A tyrosine on the target lies where both helices of a 69-residue minibinder meet its surface, offering a ring for nonpolar contact and a hydroxyl for hydrogen bonding. The target is the phage XkdN-like tail assembly chaperone (TAC) from Megasphaera, possibly just one domain of it.

Target sequence: MNLVDALLAADADKITAKQTEDYEVKRLSKLLGVPFILHLQEIKFRRIKELQDMATKRKKGRAPEVDYMELAASCLAEGIANEEFNDPRVLKRFKATTKEDLFTKILTSGEVTKISEKIGDLSGMDKSEEEFEEVKN

Starting binder sequence: SRRRRSSSSEEQEEEERALMVRIFRLVFALFALDLEMKEEGGTEESEQLMREYQEQFREAQEEYERLRQ

Folding the sequences together gives this model.
């Protein structure tokens, strides 16, 4: 079977599906007495470009300025698929306006770091920049 | 020529991707550092690191915008 035949026979939904990973935040699982599991997912490059544009201020006569806090928050919210964090009762309980705001209130900085690394891994973002091949240099 | 144009386009796309990866990492580093400073208070070391990441982010974003134009 050649590559074209294989692509035509494949389940298109499985090929185009976002990469996913369930990630347990063990500290919160212990505190809550129930598994606290994040459904992490790939962010496609096209989507990251959209999020970057949304976080960019474009004023006439000025260079574009990206709000990095907004961009990071949007990527975090996109990479964590759990619908539970949109529940208005949960948001109100923790005095959060959005699910990414909620994450800043319930996750530690170390947890955010690990989660973002996982989202980056799922999105194909971690190895190519850190390990330049000598062929290019 | 076609070969020249195709190679240039592939190089630009690869450079754009590399910059996007760098930007992604930098914004999360800044986000996590900001959270740490809010919870534990800023130190001279964390404020210096914040400035370094902010400068690296600015440089990466400027290069990325140049490639888009």
């Amino acid at each position: 079977m050649n590559l074209v035949d294989a692509l035509l026979a494949a389940d298109a939904d499985k090929i185009t599906a976002k990469q996913t990973e369930d990630y347990e935040v063990k500290r919160l699982s212990k505190l809550l007495g129930v598994p606290f599991i994040l459904h992490l997912q790939e962010i496609k490059f096209r989507r990251i470009k959209e999020l970057q544009d949304m976080a960019t201020k474009r004023k006439k006569g000025r260079a574009p300025e990206v709000d990095y806090m907004e961009l990071a928050a949007s990527c975090l919210a996109e990479g964590i698929a759990n619908e539970e964090f949109n529940d208005p009762r949960v948001l109100k309980r923790f005095k959060a306006t959005t699910k990414e705001d909620l994450f800043t209130k319930i996750l530690t900085s170390g947890e955010v770091t690990k989660i973002s690394e996982k989202i980056g891994d799922l999105s194909g973002m971690d190895k190519s920049e850190e390990e330049f091949e000598e062929v290019k240099n | 020529s076609r070969r020249r144009r195709s190679s240039s386009s592939e190089e630009q796309e690869e450079e754009e991707r590399a910059l996007m990866v760098r930007i992604f990492r930098l914004v999360f580093a800044l986000f996590a550092l900001d959270l740490e400073m809010k919870e534990e208070g800023g130190t001279e070391e964390s404020e210096q690191l914040m400035r370094e990441y902010q400068e690296q982010f600015r440089e990466a974003q400027e290069e990325y915008e140049r490639l888009r134009q």

That tyrosine is the target's Tyr68. The binder's first helix runs along a largely nonpolar, helical surface beside it, while the second crosses Tyr68 and reaches charged residues beyond. Each round substitutes binder residues in the parent sequence, the best design so far, and compares the result with that parent. All structures and outcomes here are computed predictions of the interface, not measurements.

## Round 1: Ala32Gln

Ala32, on the binder's first helix, only grazes the target's Ser109, Val112 and Thr113. Replacing it with glutamine is expected to hurt. Gln32 lies against Thr113 and hydrogen-bonds to it, but the bond may not repay the cost of fitting a longer polar side chain here.

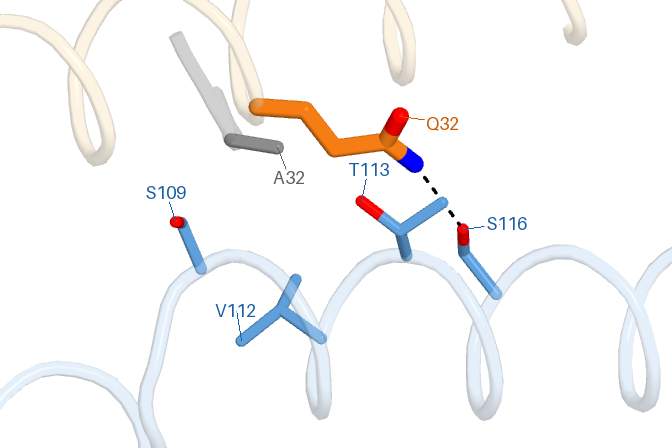
Ala32Gln near Ser109, Val112, Thr113 and Ser116, with the old side chain gray, the new one orange and target residues blue. The close-ups each come from a single predicted structure, whose polar contacts are dashed; only those that persist from model to model count as bonds in the text.

## Round 2: Arg17Lys

The binder's Arg17 rests against the target's Phe45 and hydrogen-bonds to the backbone of Gly124. With lysine there, the design ranks about the same. Lys17 gives up the hydrogen bond but keeps the Phe45 contact, suggesting that the bond adds little. The parent sequence stays.

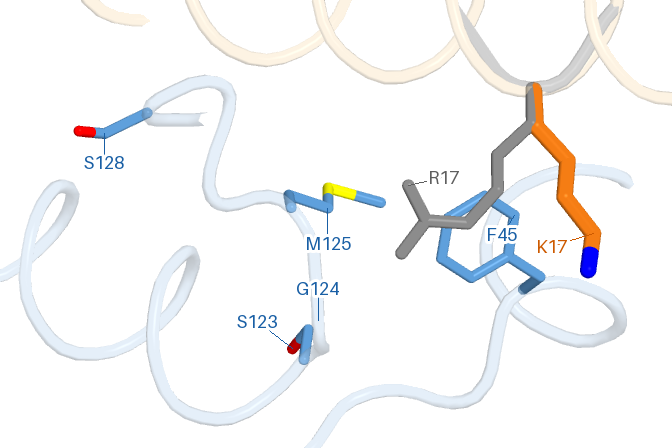
Arg17Lys beside the target's Phe45, Gly124 and Met125.

## Round 3: Ala32Arg

Arginine now replaces the alanine that brushes the target's Ser109, Val112 and Thr113. This design ranks worse. Arg32 leans on Thr113 without forming a salt bridge. Two long polar side chains have fared poorly here, so the position probably has little room for them.

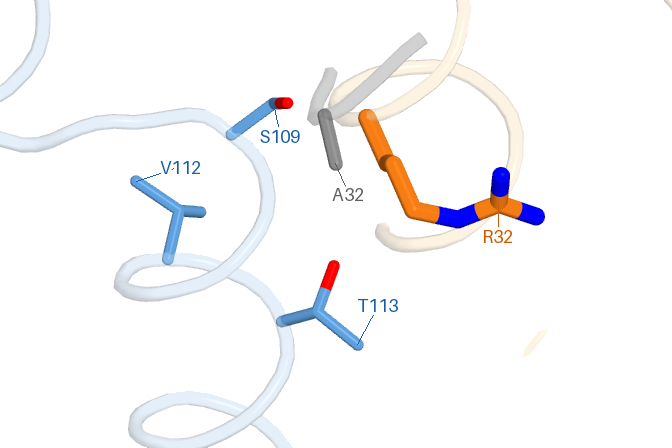
Ala32Arg with the target's Ser109, Val112 and Thr113.

## Round 4: Phe24Asp

Phe24, in the first helix, sets its ring against the target's Cys75, Gly120 and Met125. The aspartate variant is expected to be a far weaker binder. Asp24 reaches only Met125. The likely penalty is twofold: nonpolar packing is lost, and a charge that is costly to strip of water sits in its place.

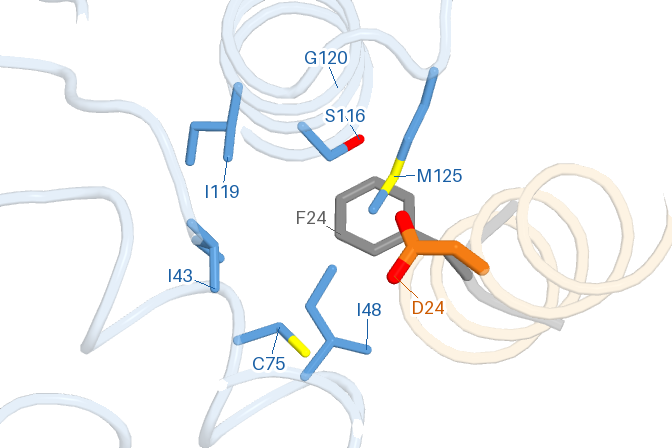
Phe24Asp among target residues including Cys75, Ile119, Gly120 and Met125.

## Round 5: Met20Leu

The binder's Met20 contacts the target's Phe45, Ile48 and Lys49. Leucine at this position is expected to help. Leu20 keeps Phe45 and Lys49 but loses Ile48, so added contact does not explain the gain. Leucine suits helices and is less flexible than methionine, so it may give up less freedom on binding. This design becomes the parent sequence.

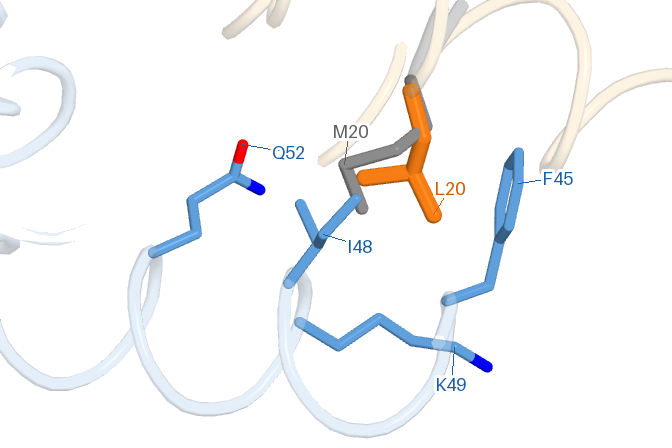
Met20Leu facing the target's Phe45, Ile48, Lys49 and Gln52.

## Round 6: Glu15Leu and Arg25Lys

In the first helix, Glu15 has no steady contact with the target, while Arg25 forms a salt bridge with Asp121 and a hydrogen bond to the backbone of Met125. Substituting both leaves the ranking essentially unchanged. Leu15 also stays clear of the target, and Lys25 merely skims Glu129. The arginine's polar links seem dispensable, and neither substitution is kept.

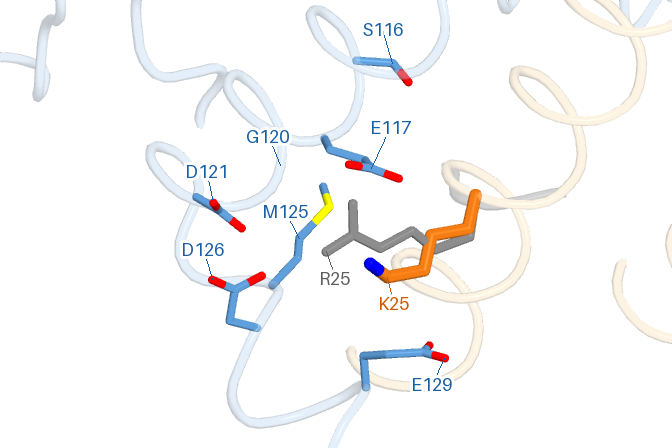
Arg25Lys near the target's Asp121, Met125 and Glu129.

## Round 7: Phe24His and Phe28Glu

In the current parent, Phe24 touches the target's Cys75, Ile119, Gly120 and Met125, and Phe28, one turn along, touches Ala72, Cys75, Leu76 and Ser116. The double substitution ranks far worse.

His24 retains only Cys75 and Met125, and Glu28 hardly reaches Ser116 and Glu117. Small gains elsewhere, including Leu20 meeting the target's Ile48, do not compensate, and Phe31 loses Thr104. Polar groups on this nonpolar surface are the probable cause, though the blame cannot be divided between the two.

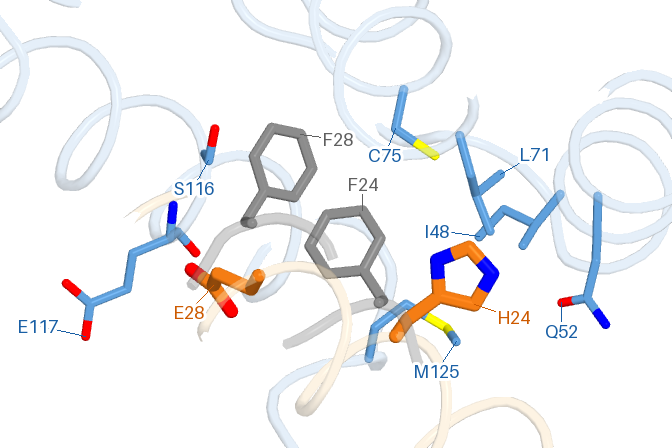
Phe24His and Phe28Glu with target residues including Cys75, Ser116, Glu117 and Met125.

## Round 8: Ile23Leu and Leu30Ile

The binder's Ile23 lightly touches the target's Gln52 and Leu71, and Leu30 lies against Tyr68. Exchanging each for its isomer is expected to make little difference. Leu23 grazes Gln52, Ile30 still meets Tyr68, and the binder's Phe57 picks up Leu71. Similar size and chemistry presumably make these swaps tolerable. The parent is retained.

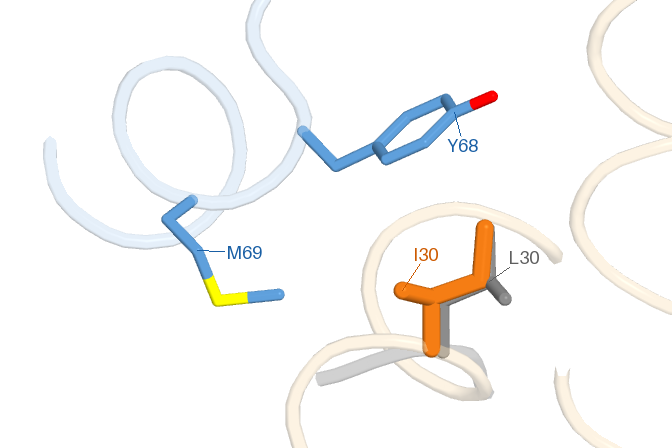
Leu30Ile next to the target's Tyr68 and Met69.

## Round 9: Glu39Trp

Glu39, late in the first helix, hydrogen-bonds to both the side chain and backbone of the target's Ser109. The tryptophan variant ranks about level with the parent and is not adopted. Trp39 loses those bonds and only brushes Thr104, Lys105 and Leu107. A large ring apparently finds no pocket at this edge of the site.

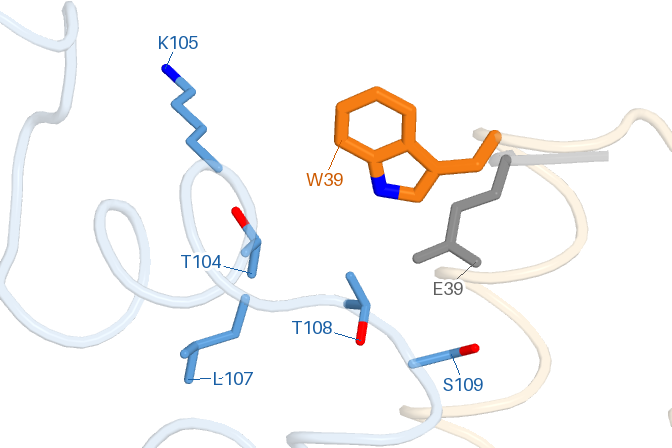
Glu39Trp near the target's Thr104, Lys105, Leu107, Thr108 and Ser109.

## Round 10: Phe28Asn and Ala32Gly

The binder's Phe28 covers the target's Ala72, Cys75, Leu76 and Ser116, while Ala32 sits loosely by Ser109 and Thr113. Shrinking both produces no clear change in rank, so the parent stands.

Asn28 holds only Ser116, and Gly32 keeps the alanine's faint contacts. Elsewhere, Glu39 settles against the target's Ser109, and Arg25 loses its salt bridge with Asp121. The contacts do not explain why losing so much packing costs so little, but a ring at position 28 is evidently not required in this pairing.

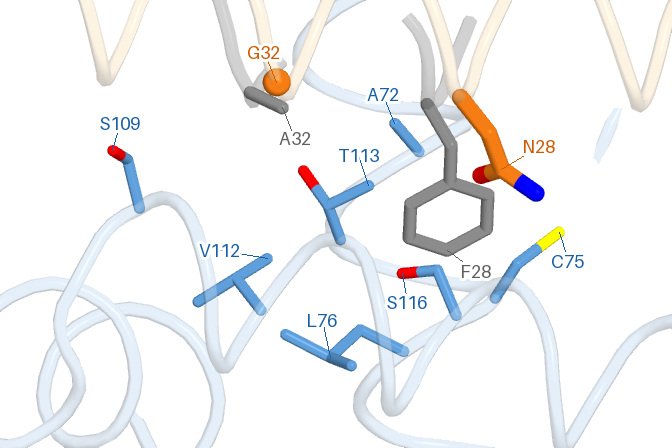
Phe28Asn and Ala32Gly with the target's Ala72, Cys75, Leu76, Ser109, Thr113 and Ser116.

## Round 11: Glu15Leu

Glu15, which has no lasting contact with the target, is now replaced on its own. The substitution is expected neither to help nor to hurt, and is left out. Leu15 likewise finds no partner, which probably explains the indifference. The binder's Arg25 loses its links to Asp121 and Met125, again without evident cost.

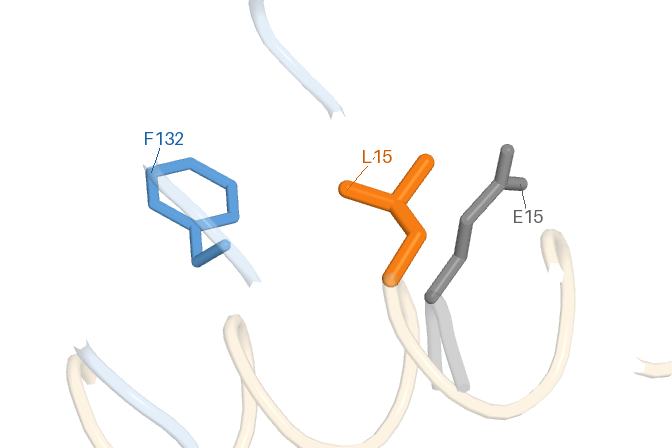
Glu15Leu with the target's Phe132.

## Round 12: Glu39Asp and Glu65Ile

The binder's Glu39 hydrogen-bonds to the target's Ser109, and Glu65, on the second helix, forms a salt bridge with Arg58 and touches Pro64. Together the substitutions rank about the same as the parent, which stays.

Asp39 makes no steady contact, and Ile65 only skims Pro64. The binder's Arg68 is also no longer close to the target's like-charged Arg58. Relief of that repulsion may offset the lost bonds, or these outlying bonds may simply be worth little.

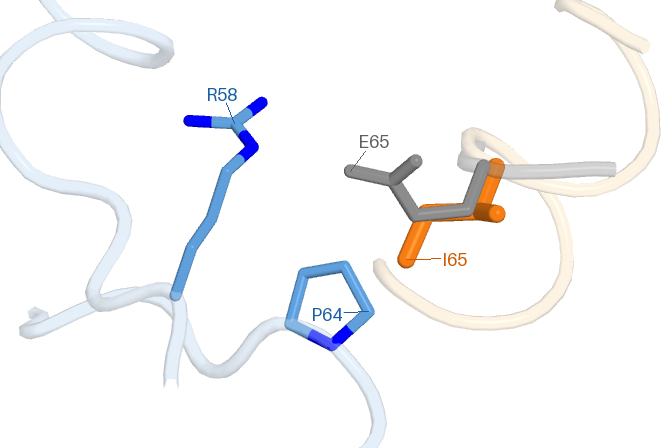
Glu65Ile beside the target's Arg58 and Pro64.

## Round 13: Val21Trp and Phe28Leu

Val21 of the binder contacts the target's Phe45 and Met125, and Phe28 contacts Ala72, Cys75, Leu76 and Ser116. This pair of substitutions is expected to give a weaker binder.

Trp21 leaves Phe45 to lie against Gly120, Met125 and Asp126, while Leu28 keeps all the ring's partners except Cys75. Phe24 gains the target's Ile48 and Phe31 gains Leu76, but Arg25 loses its hydrogen bond to Met125. Since position 28 accepted a more drastic change in round 10, the bulky tryptophan is a reasonable suspect, although its effect is not isolated.

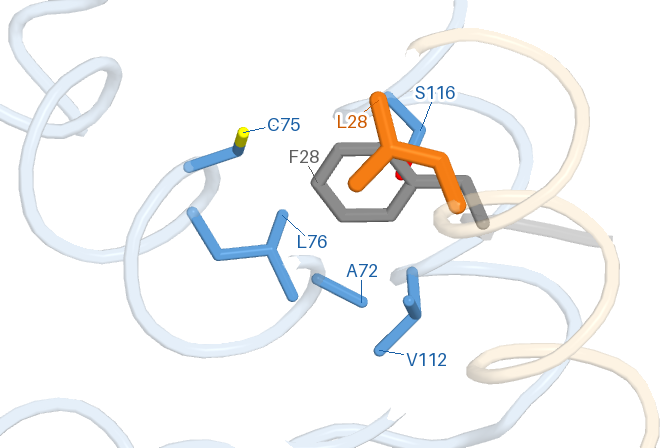
Phe28Leu against the target's Ala72, Cys75, Leu76, Val112 and Ser116.

## Round 14: Met50Gln

Met50, on the binder's second helix, makes only glancing contact with the target's Tyr68. Glutamine leaves the ranking much as it was and is not carried forward. Gln50 touches the tyrosine just as lightly, so polarity probably matters little at this fringe position.

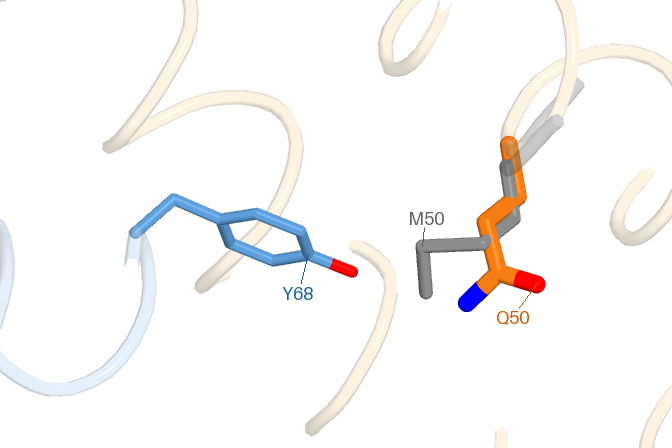
Met50Gln near the target's Tyr68.

## Round 15: Glu15Leu and Phe31Leu

The binder's Glu15 has no steady target partner, whereas Phe31 presses against Met69, Ala72, Thr104 and Val112. With leucine at both positions, the design is expected to be a stronger binder, and it becomes the parent sequence.

Leu15 remains out of contact, and Leu31 keeps the same partners as the ring. The backbone of Ala32 gains a hydrogen bond to the target's Ser109, while Arg25 loses its salt bridge with Asp121. Because Glu15Leu alone was neutral in round 11, Phe31Leu probably supplies the gain. The smaller side chain may let the helix seat more snugly.

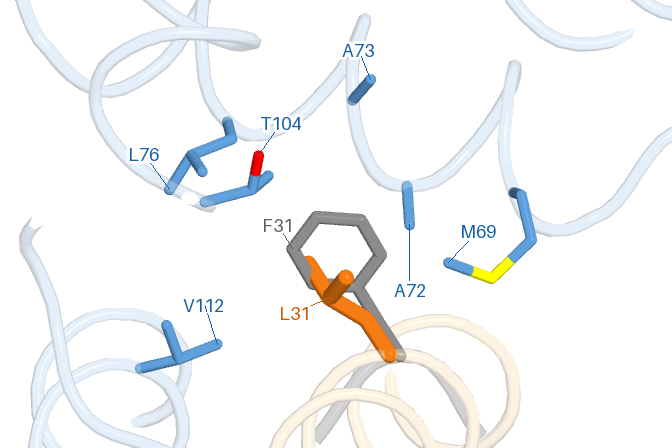
Phe31Leu among the target's Met69, Ala72, Ala73, Leu76, Thr104 and Val112.

## Round 16: Glu11Ala

Glu11, early in the binder's first helix, has no persistent contact with the target. Alanine there is expected to have no appreciable effect. Ala11 is also away from the interface, so there is presumably little to gain or lose. The parent is unchanged.

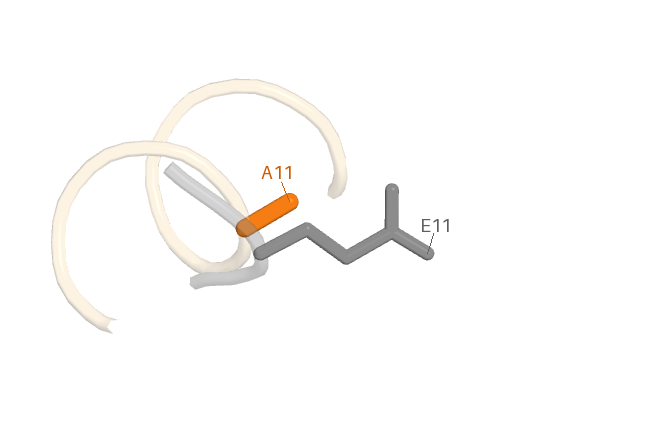
Glu11Ala, with no target residue close enough to be drawn.

## Round 17: Val21Ser and Phe57Ala

Val21, on the first helix, meets the target's Phe45 and Met125, and Phe57, on the second, meets Val66 and Tyr68. The design with both substitutions ranks worse and is set aside.

Ser21 keeps only Met125. Ala57 loses Val66 but still touches Tyr68 and forms a backbone hydrogen bond to it, while the binder's Gln54 loses both its hydrogen bond and its packing with that tyrosine. Thinner nonpolar contact on both helices is a plausible cause, but either substitution could be responsible.

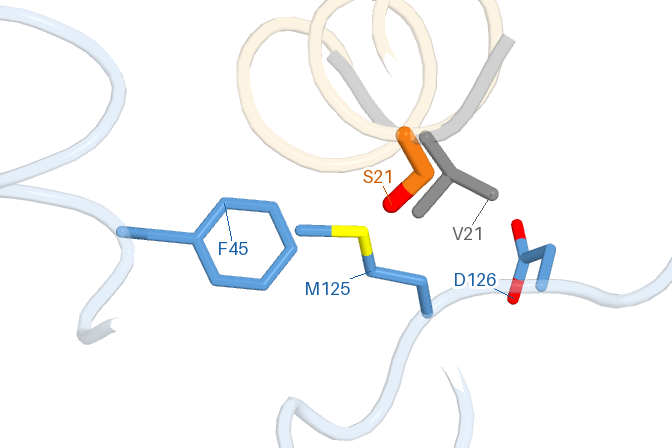
Val21Ser with the target's Phe45, Met125 and Asp126.

## The final design and its interface

The best design overall comes from round 15 and carries Glu15Leu, Met20Leu and Phe31Leu. It ranks better than the starting binder, and its interface is predicted with confidence.

Final binder sequence: SRRRRSSSSEEQEELERALLVRIFRLVFALLALDLEMKEEGGTEESEQLMREYQEQFREAQEEYERLRQ

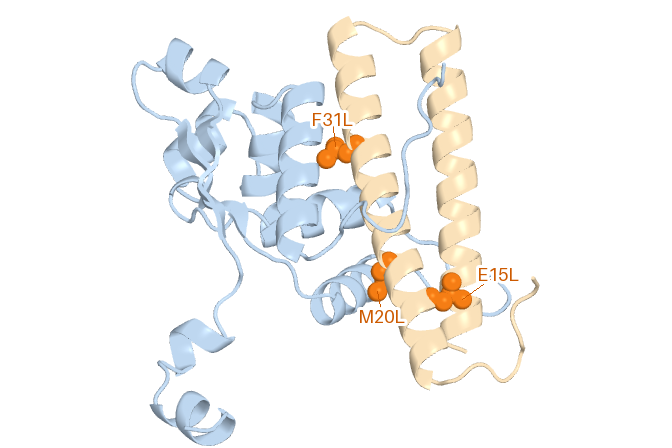
The final complex, with the target pale blue, the binder pale orange and side chains that differ from the start shown as orange spheres.

The predictions favor a nonpolar face along the binder's first helix. Position 24 has the clearest need, with phenylalanine against the target's Cys75, Ile119, Gly120 and Met125. Leucine is preferred to methionine at 20, beside Phe45 and Lys49, and probably to phenylalanine at 31, among Met69, Ala72, Thr104 and Val112. Valine at 21 seems worth keeping, though it was only changed alongside other residues. Phe28 contributes packing, but the evidence that it is needed is mixed.

Around the target's Tyr68, the favored design keeps Val27 and Leu30 from the first helix, with Phe57 and the hydrogen-bonding Gln54 from the second. Outlying polar contacts from binder positions 17, 25, 39 and 65 appear replaceable, and positions 11, 15 and 50 tolerate the changes tried.

What the predictions disfavor is a polar or charged residue at 24, a long polar side chain at 32, and changes that pull position 21 off the target's Phe45, at least in the pairs tried. Nonpolar side chains sized to the surface fare better here than added bulk.